User: A tryptophan lies among tyrosines and cysteines in the strands of this site on a DUF427 domain-containing protein from Hyphomicrobiales. How does my nanobody meet it?

Target: MPEKPVRIPGPDHPITIEANPARVVVTLAGRVIADSRRALTLREASYPPVQYIPRDDVDMSLLETSLHTTYCPYKGQCSYYSIPFGGEGAVNAAWSYEAPYQSVVAIKDHLAFYPDRVDRIAQD

Starting nanobody: QVQLVESGGGLVQTGDSLRLSCAASGRSLSLYPVGWFRQAPGKERELVAAISRFGSRTYYADFAKGRFTISRDNAKNMLYLRMSSLKPEDTAVYYCAALSVPGFGLLEEYFGYWGQGTQVTVSS

Reply: That tryptophan is the target's W95, and it touches P102 in the binder's CDR3. The same loop reaches target C72, Y80, P48, H13, E44 and R7, while CDR2 faces the target's charged pair D116 and R117. Numbering runs sequentially along each chain, with no antibody scheme. Every structure and binding outcome here is predicted rather than measured.

User: True or false: P102Y would boost the binder's predicted affinity.

Reply: False; it drops sharply. Binder P102 nestles against target C78, Y80, W95 and Y114, whereas the tyrosine variant cannot be placed reliably. Proline's compact ring probably fits a space too tight for tyrosine, and may also hold the loop in shape.

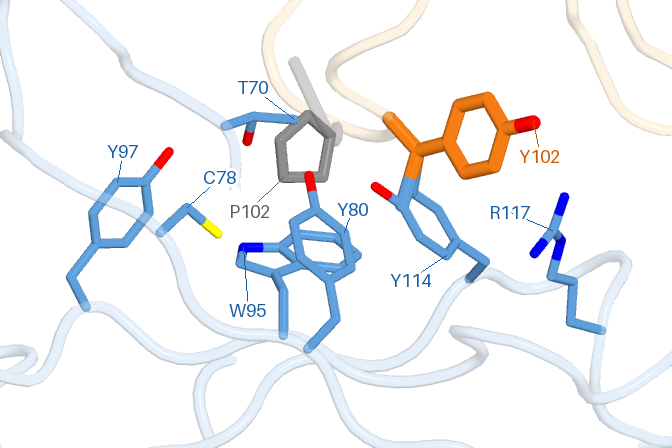
P102Y is shown with the old side chain gray, the new one orange, and target residues including C78, Y80, W95 and Y114 blue. Here and below, any dashes link polar atoms that lie close in one sampled model; the discussion ignores those that don't recur across predictions.

User: Does R53W make this a weaker binder in the predictions?

Reply: Yes, weaker. In CDR2, R53 forms a salt bridge with target D116, though it also lies against the like-charged R117. With tryptophan, the binding arrangement is uncertain. Giving up the salt bridge while adding a bulky ring may be the cost.

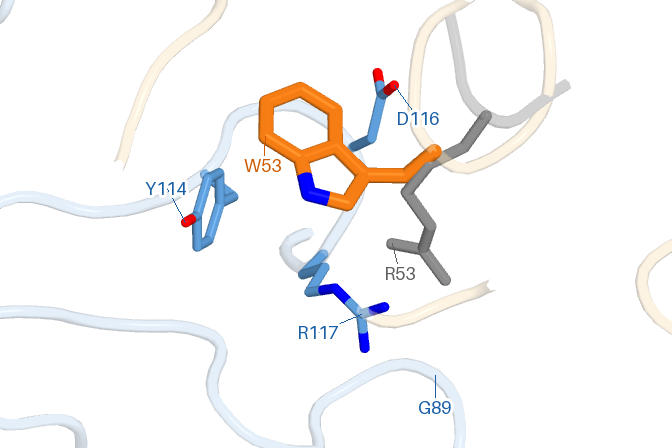
R53W is shown near target G89, Y114, D116 and R117.

User: Would R53E+V101N be expected to bind any differently from the working design?

Reply: Yes, far more weakly. The substitutions put a negative charge where the binder pairs with target D116, and a polar amide where CDR3's V101 rests on target C72. No dependable complex emerges. Either change could hurt, and this trial cannot separate them.

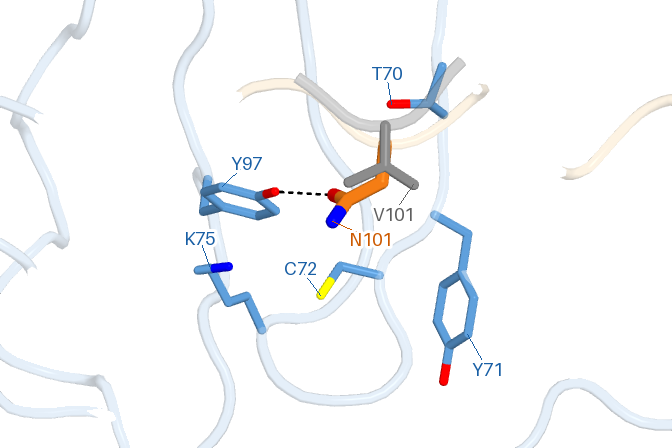
V101N is shown near target T70, Y71, C72 and K75.

User: Estimate whether G105W improves, impairs or maintains binding.

Reply: It likely impairs binding. G105 in CDR3 only grazes target Y47, and the tryptophan variant has no clear placement. The loop may need glycine's small size or backbone freedom here.

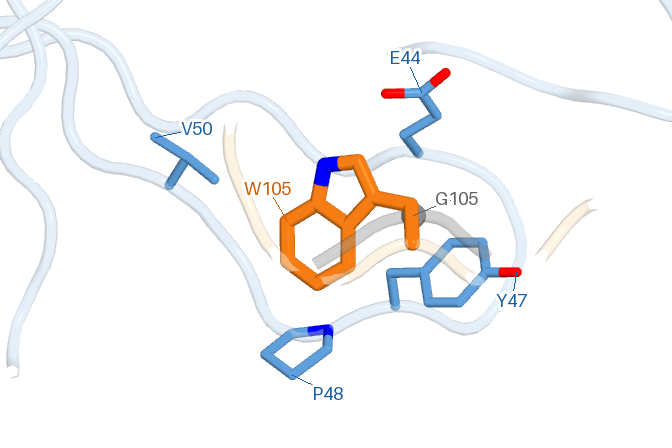
G105W is shown with target E44, Y47, P48 and V50.

User: Is the L107E variant predicted to be a poorer binder than the working design?

Reply: No, a better one. L107 in CDR3 leans on target H13, while glutamate lies against both H13 and Y47 and hydrogen-bonds to each. Both rings carry polar groups that a carboxylate can engage and a leucine side chain cannot, which plausibly explains the gain. L107E enters the working design.

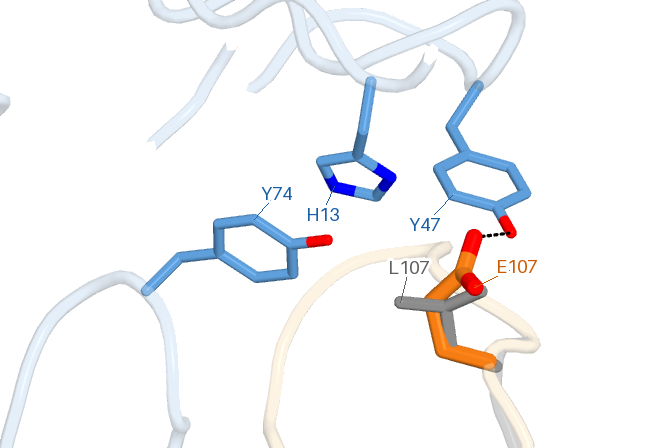
L107E is shown with target H13, Y47 and Y74.

User: True or false: V101D would raise the computed affinity.

Reply: False; it falls a long way. Binder V101 covers target C72, and with aspartate the model finds no convincing fit. Burying a charge against a largely nonpolar cysteine is probably costly. The earlier asparagine variant is consistent with a nonpolar preference, although it carries a second substitution.

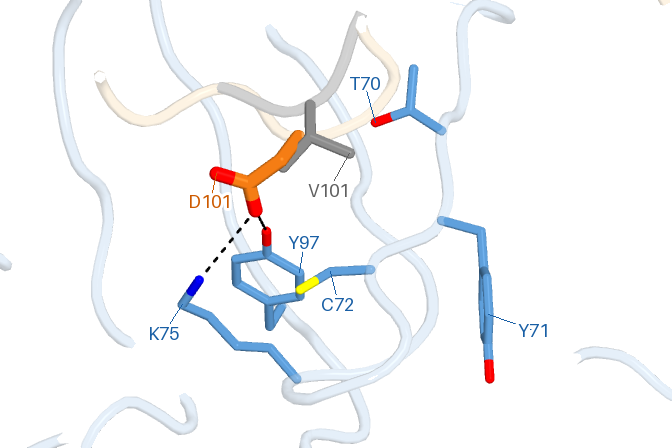
V101D is shown beside target Y71, C72, K75 and Y97.

User: Does G103D weaken the modelled binding?

Reply: Yes, greatly. G103 in CDR3 brushes target V50, W95 and Y114, and the variant's contacts cannot be trusted. There is probably little room for a side chain among these hydrophobic neighbours, especially a charged one.

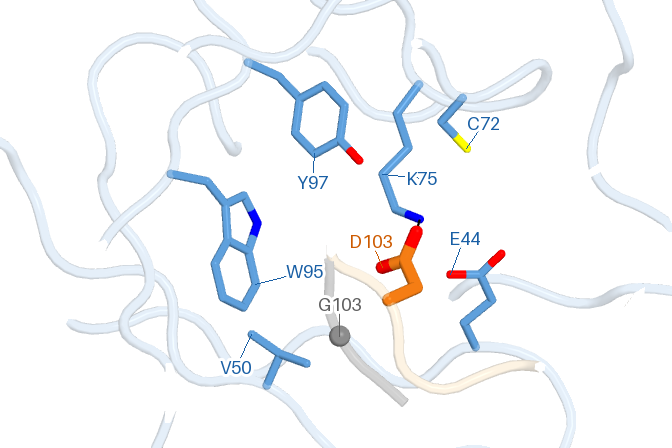
G103D is shown among target E44, V50, K75 and W95.

User: Would E107Y change how the working design is predicted to bind?

Reply: Yes, it is expected to bind much more weakly. The substitution removes the carboxylate from a residue that hydrogen-bonds to target H13 and Y47, and no reliable arrangement takes its place. Since both leucine and glutamate fit here, the larger, rigid ring is a likelier problem than the lost charge.

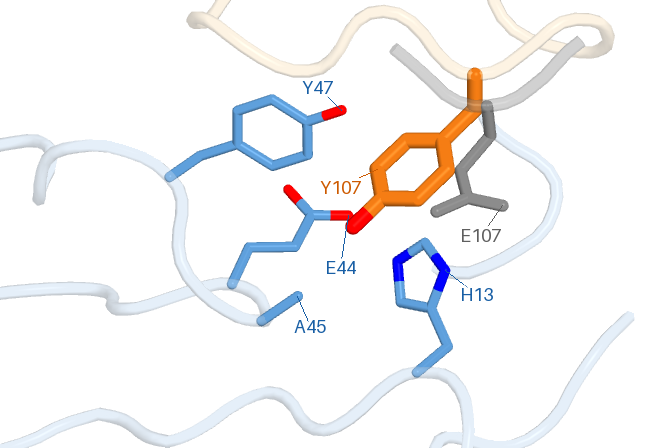
E107Y is shown with target H13, E44, A45 and Y47.

User: What is your estimate for R53S: improved, impaired or maintained binding?

Reply: Likely improved. The binder gives up its salt bridge to target D116, but S53 makes a backbone hydrogen bond with D116 and also hydrogen-bonds to R117. Nearby, binder S52 gains a hydrogen bond to D116, and binder F54 and L31 settle against target G89 and V91, respectively. A small, neutral side chain seems to relieve the repulsion from R117 and let CDR2 sit more snugly. R53S is carried forward with L107E.

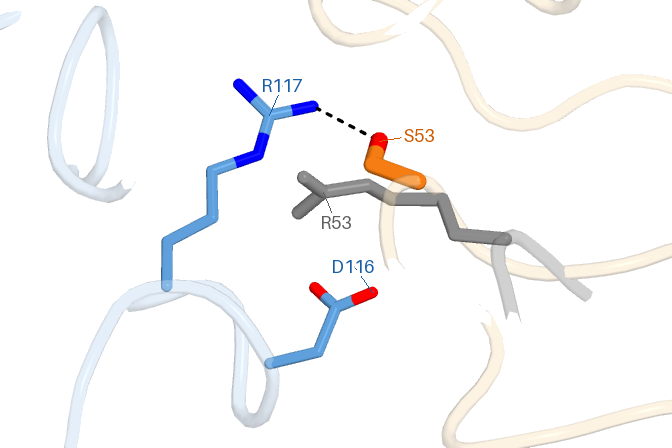
R53S is shown next to target D116 and R117.

User: Is the S53K variant a poorer binder in the model?

Reply: Yes, far poorer. Binder S53 hydrogen-bonds to target D116 and R117, while the lysine variant has no well-defined position on the target. Lysine brings back a long, positive side chain beside R117, presumably restoring the crowding and repulsion that serine avoids.

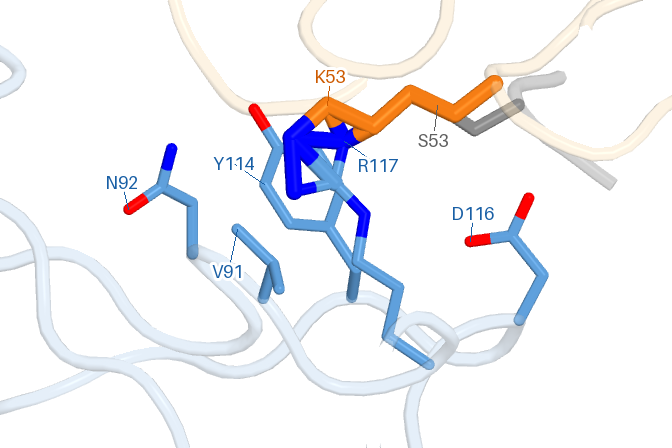
S53K is shown near target V91, N92, D116 and R117.

User: True or false: P102Y would boost predicted affinity in the present working design.

Reply: False; again it falls steeply. Binder P102 still sits against target C78, Y80, W95 and Y114, and tyrosine again leaves the complex unresolved. The substitutions at binder positions 53 and 107 apparently do nothing to ease the demand for proline.

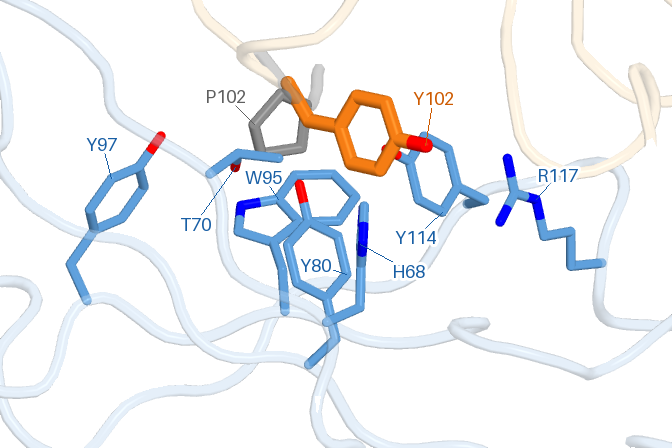
P102Y, laid onto the earlier design's pose, is shown with target Y80, W95, Y97 and Y114.

User: Does G105P make for weaker predicted binding?

Reply: Yes, much weaker. Binder G105 has only a glancing contact with target Y47 to lose, and the proline variant cannot be positioned with confidence, so contacts do not explain the drop. With tryptophan also faring worse, I infer that the loop needs a backbone shape that glycine adopts most easily.

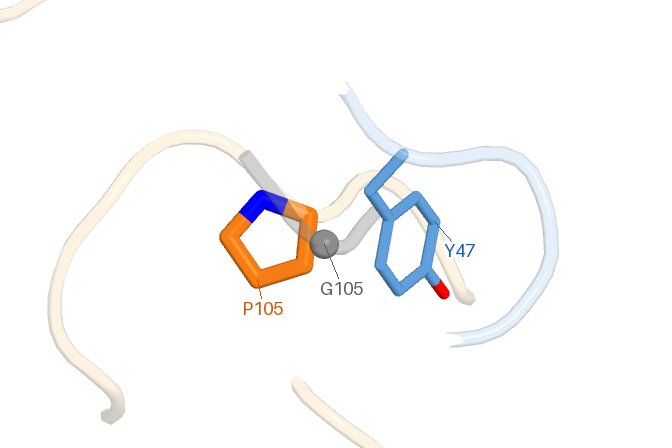
G105P is shown beside target Y47.

User: Would F54Y+E109V leave the modelled binding any different?

Reply: Yes, far weaker. F54 in CDR2 lies across target G89, D116 and R117, with a backbone hydrogen bond to D116, and E109 in CDR3 forms a salt bridge with target R7. The variant yields no trustworthy interface. Valine cannot keep that salt bridge, and tyrosine's hydroxyl might crowd its neighbours, but neither substitution is tested alone.

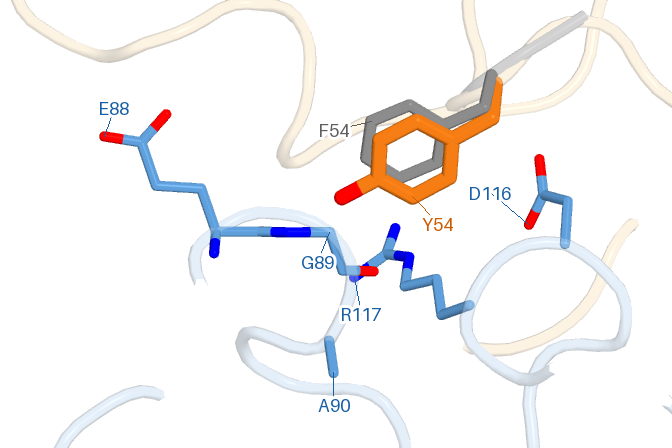
F54Y, laid onto the earlier design's pose, is shown with target E88, G89, D116 and R117.

User: Estimate whether L106I helps, harms or preserves binding.

Reply: It likely harms binding severely. L106 in CDR3 rests on target Y47 and makes a backbone hydrogen bond with it, whereas the isoleucine variant's placement is doubtful. Isoleucine is the same size but branches closer to the backbone, which may disturb both the packing and the bond.

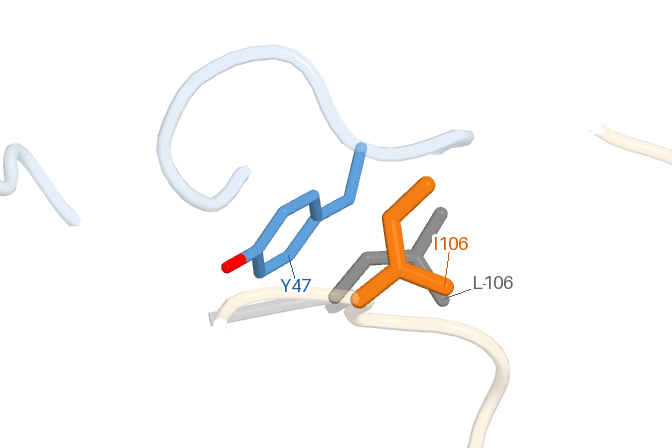
L106I is shown against target Y47.

User: Is the S100N variant expected to be a poorer binder than the working design?

Reply: No, a better one. In the working design, S100 in CDR3 has a backbone hydrogen bond with target T70. Asparagine instead lies against T70 and bonds backbone to backbone with target Y71. Elsewhere, binder L31 and Y32 in CDR1 meet target H68, and binder S56 replaces S52 in hydrogen-bonding to target D116. L31 loses its contacts with target V91 and R117. Pairing with the target's strand may drive the gain, though the wider shift could contribute. S100N joins R53S and L107E.

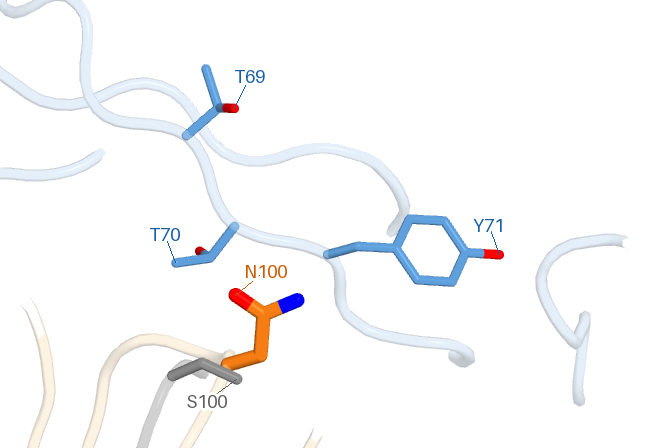
S100N is shown along target T69, T70 and Y71.

User: True or false: R57Q+E107L would increase the predicted affinity.

Reply: True, it goes up. In CDR2, R57 only skims target D116, and Q57 just as lightly touches target P48 and P115. Binder position 107 returns to leucine, trading glutamate's contacts for packing against target H13 and a backbone hydrogen bond with Y47. Binder L31 regains its backbone hydrogen bond with target R117, and binder S52 and S53 bond to D116 in place of S56. The CDR1 contacts with target H68 disappear.

Glutamate beats leucine in the earlier single substitution, so R57Q may be responsible, but the surrounding design has changed and nothing isolates it. Both substitutions are kept.

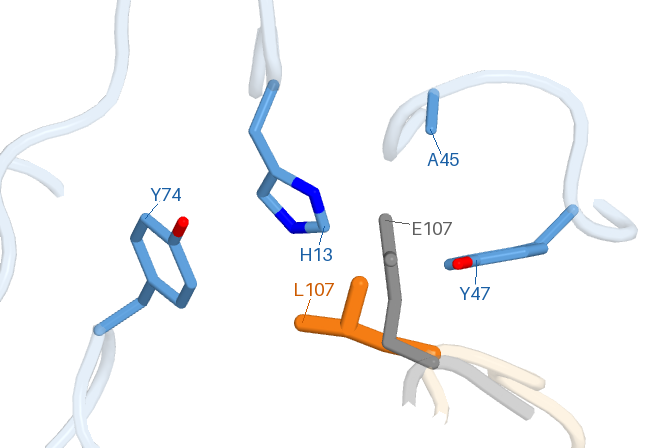
E107L is shown with target H13, A45, Y47 and Y74.

User: Which design comes out best overall?

Reply: The one carrying R53S+R57Q+S100N, with its original L107 restored. It is predicted to bind far better than the start, and its interface is modelled with confidence.

Final nanobody: QVQLVESGGGLVQTGDSLRLSCAASGRSLSLYPVGWFRQAPGKERELVAAISSFGSQTYYADFAKGRFTISRDNAKNMLYLRMSSLKPEDTAVYYCAALNVPGFGLLEEYFGYWGQGTQVTVSS

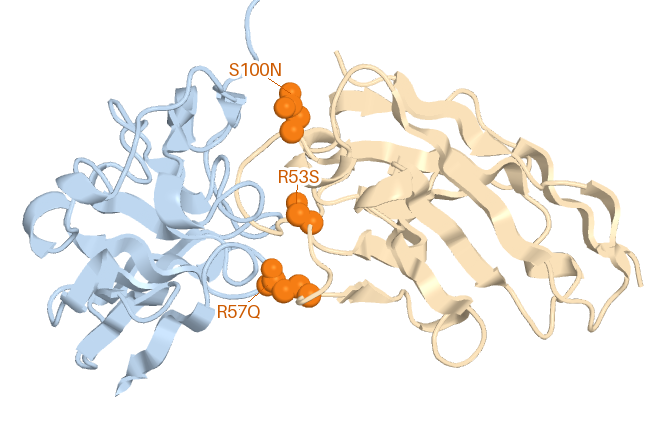
The final complex is shown with the target pale blue, the binder pale orange, and side chains that differ from the start as orange spheres.

User: So what does this target want from a binder?

Reply: The predictions favor a compact, largely nonpolar CDR3 core, with V101 on target C72, P102 against target C78, Y80, W95 and Y97, and F104 on target P48. They favor keeping binder G103, which makes a backbone hydrogen bond with target Y114, along with binder G105 and L106. Asparagine does better than serine at binder position 100, and position 107 accepts leucine or glutamate beside target H13 and Y47.

Polar contacts surround that core. Binder E109 pairs with target R7, and binder Y110 hydrogen-bonds to target E44 while covering C72, P73 and Y74, though no trial tests either alone. At target D116 and R117, the models favor a small, neutral hydrogen-bonding residue at binder position 53, supported by L31, S52 and F54. Glutamine at 57 may help too.

The predictions argue against large rings at binder positions 53, 102, 105 and 107, aspartate at 101 or 103, a long positive side chain at 53, proline at 105, and even the shift from leucine to isoleucine at 106.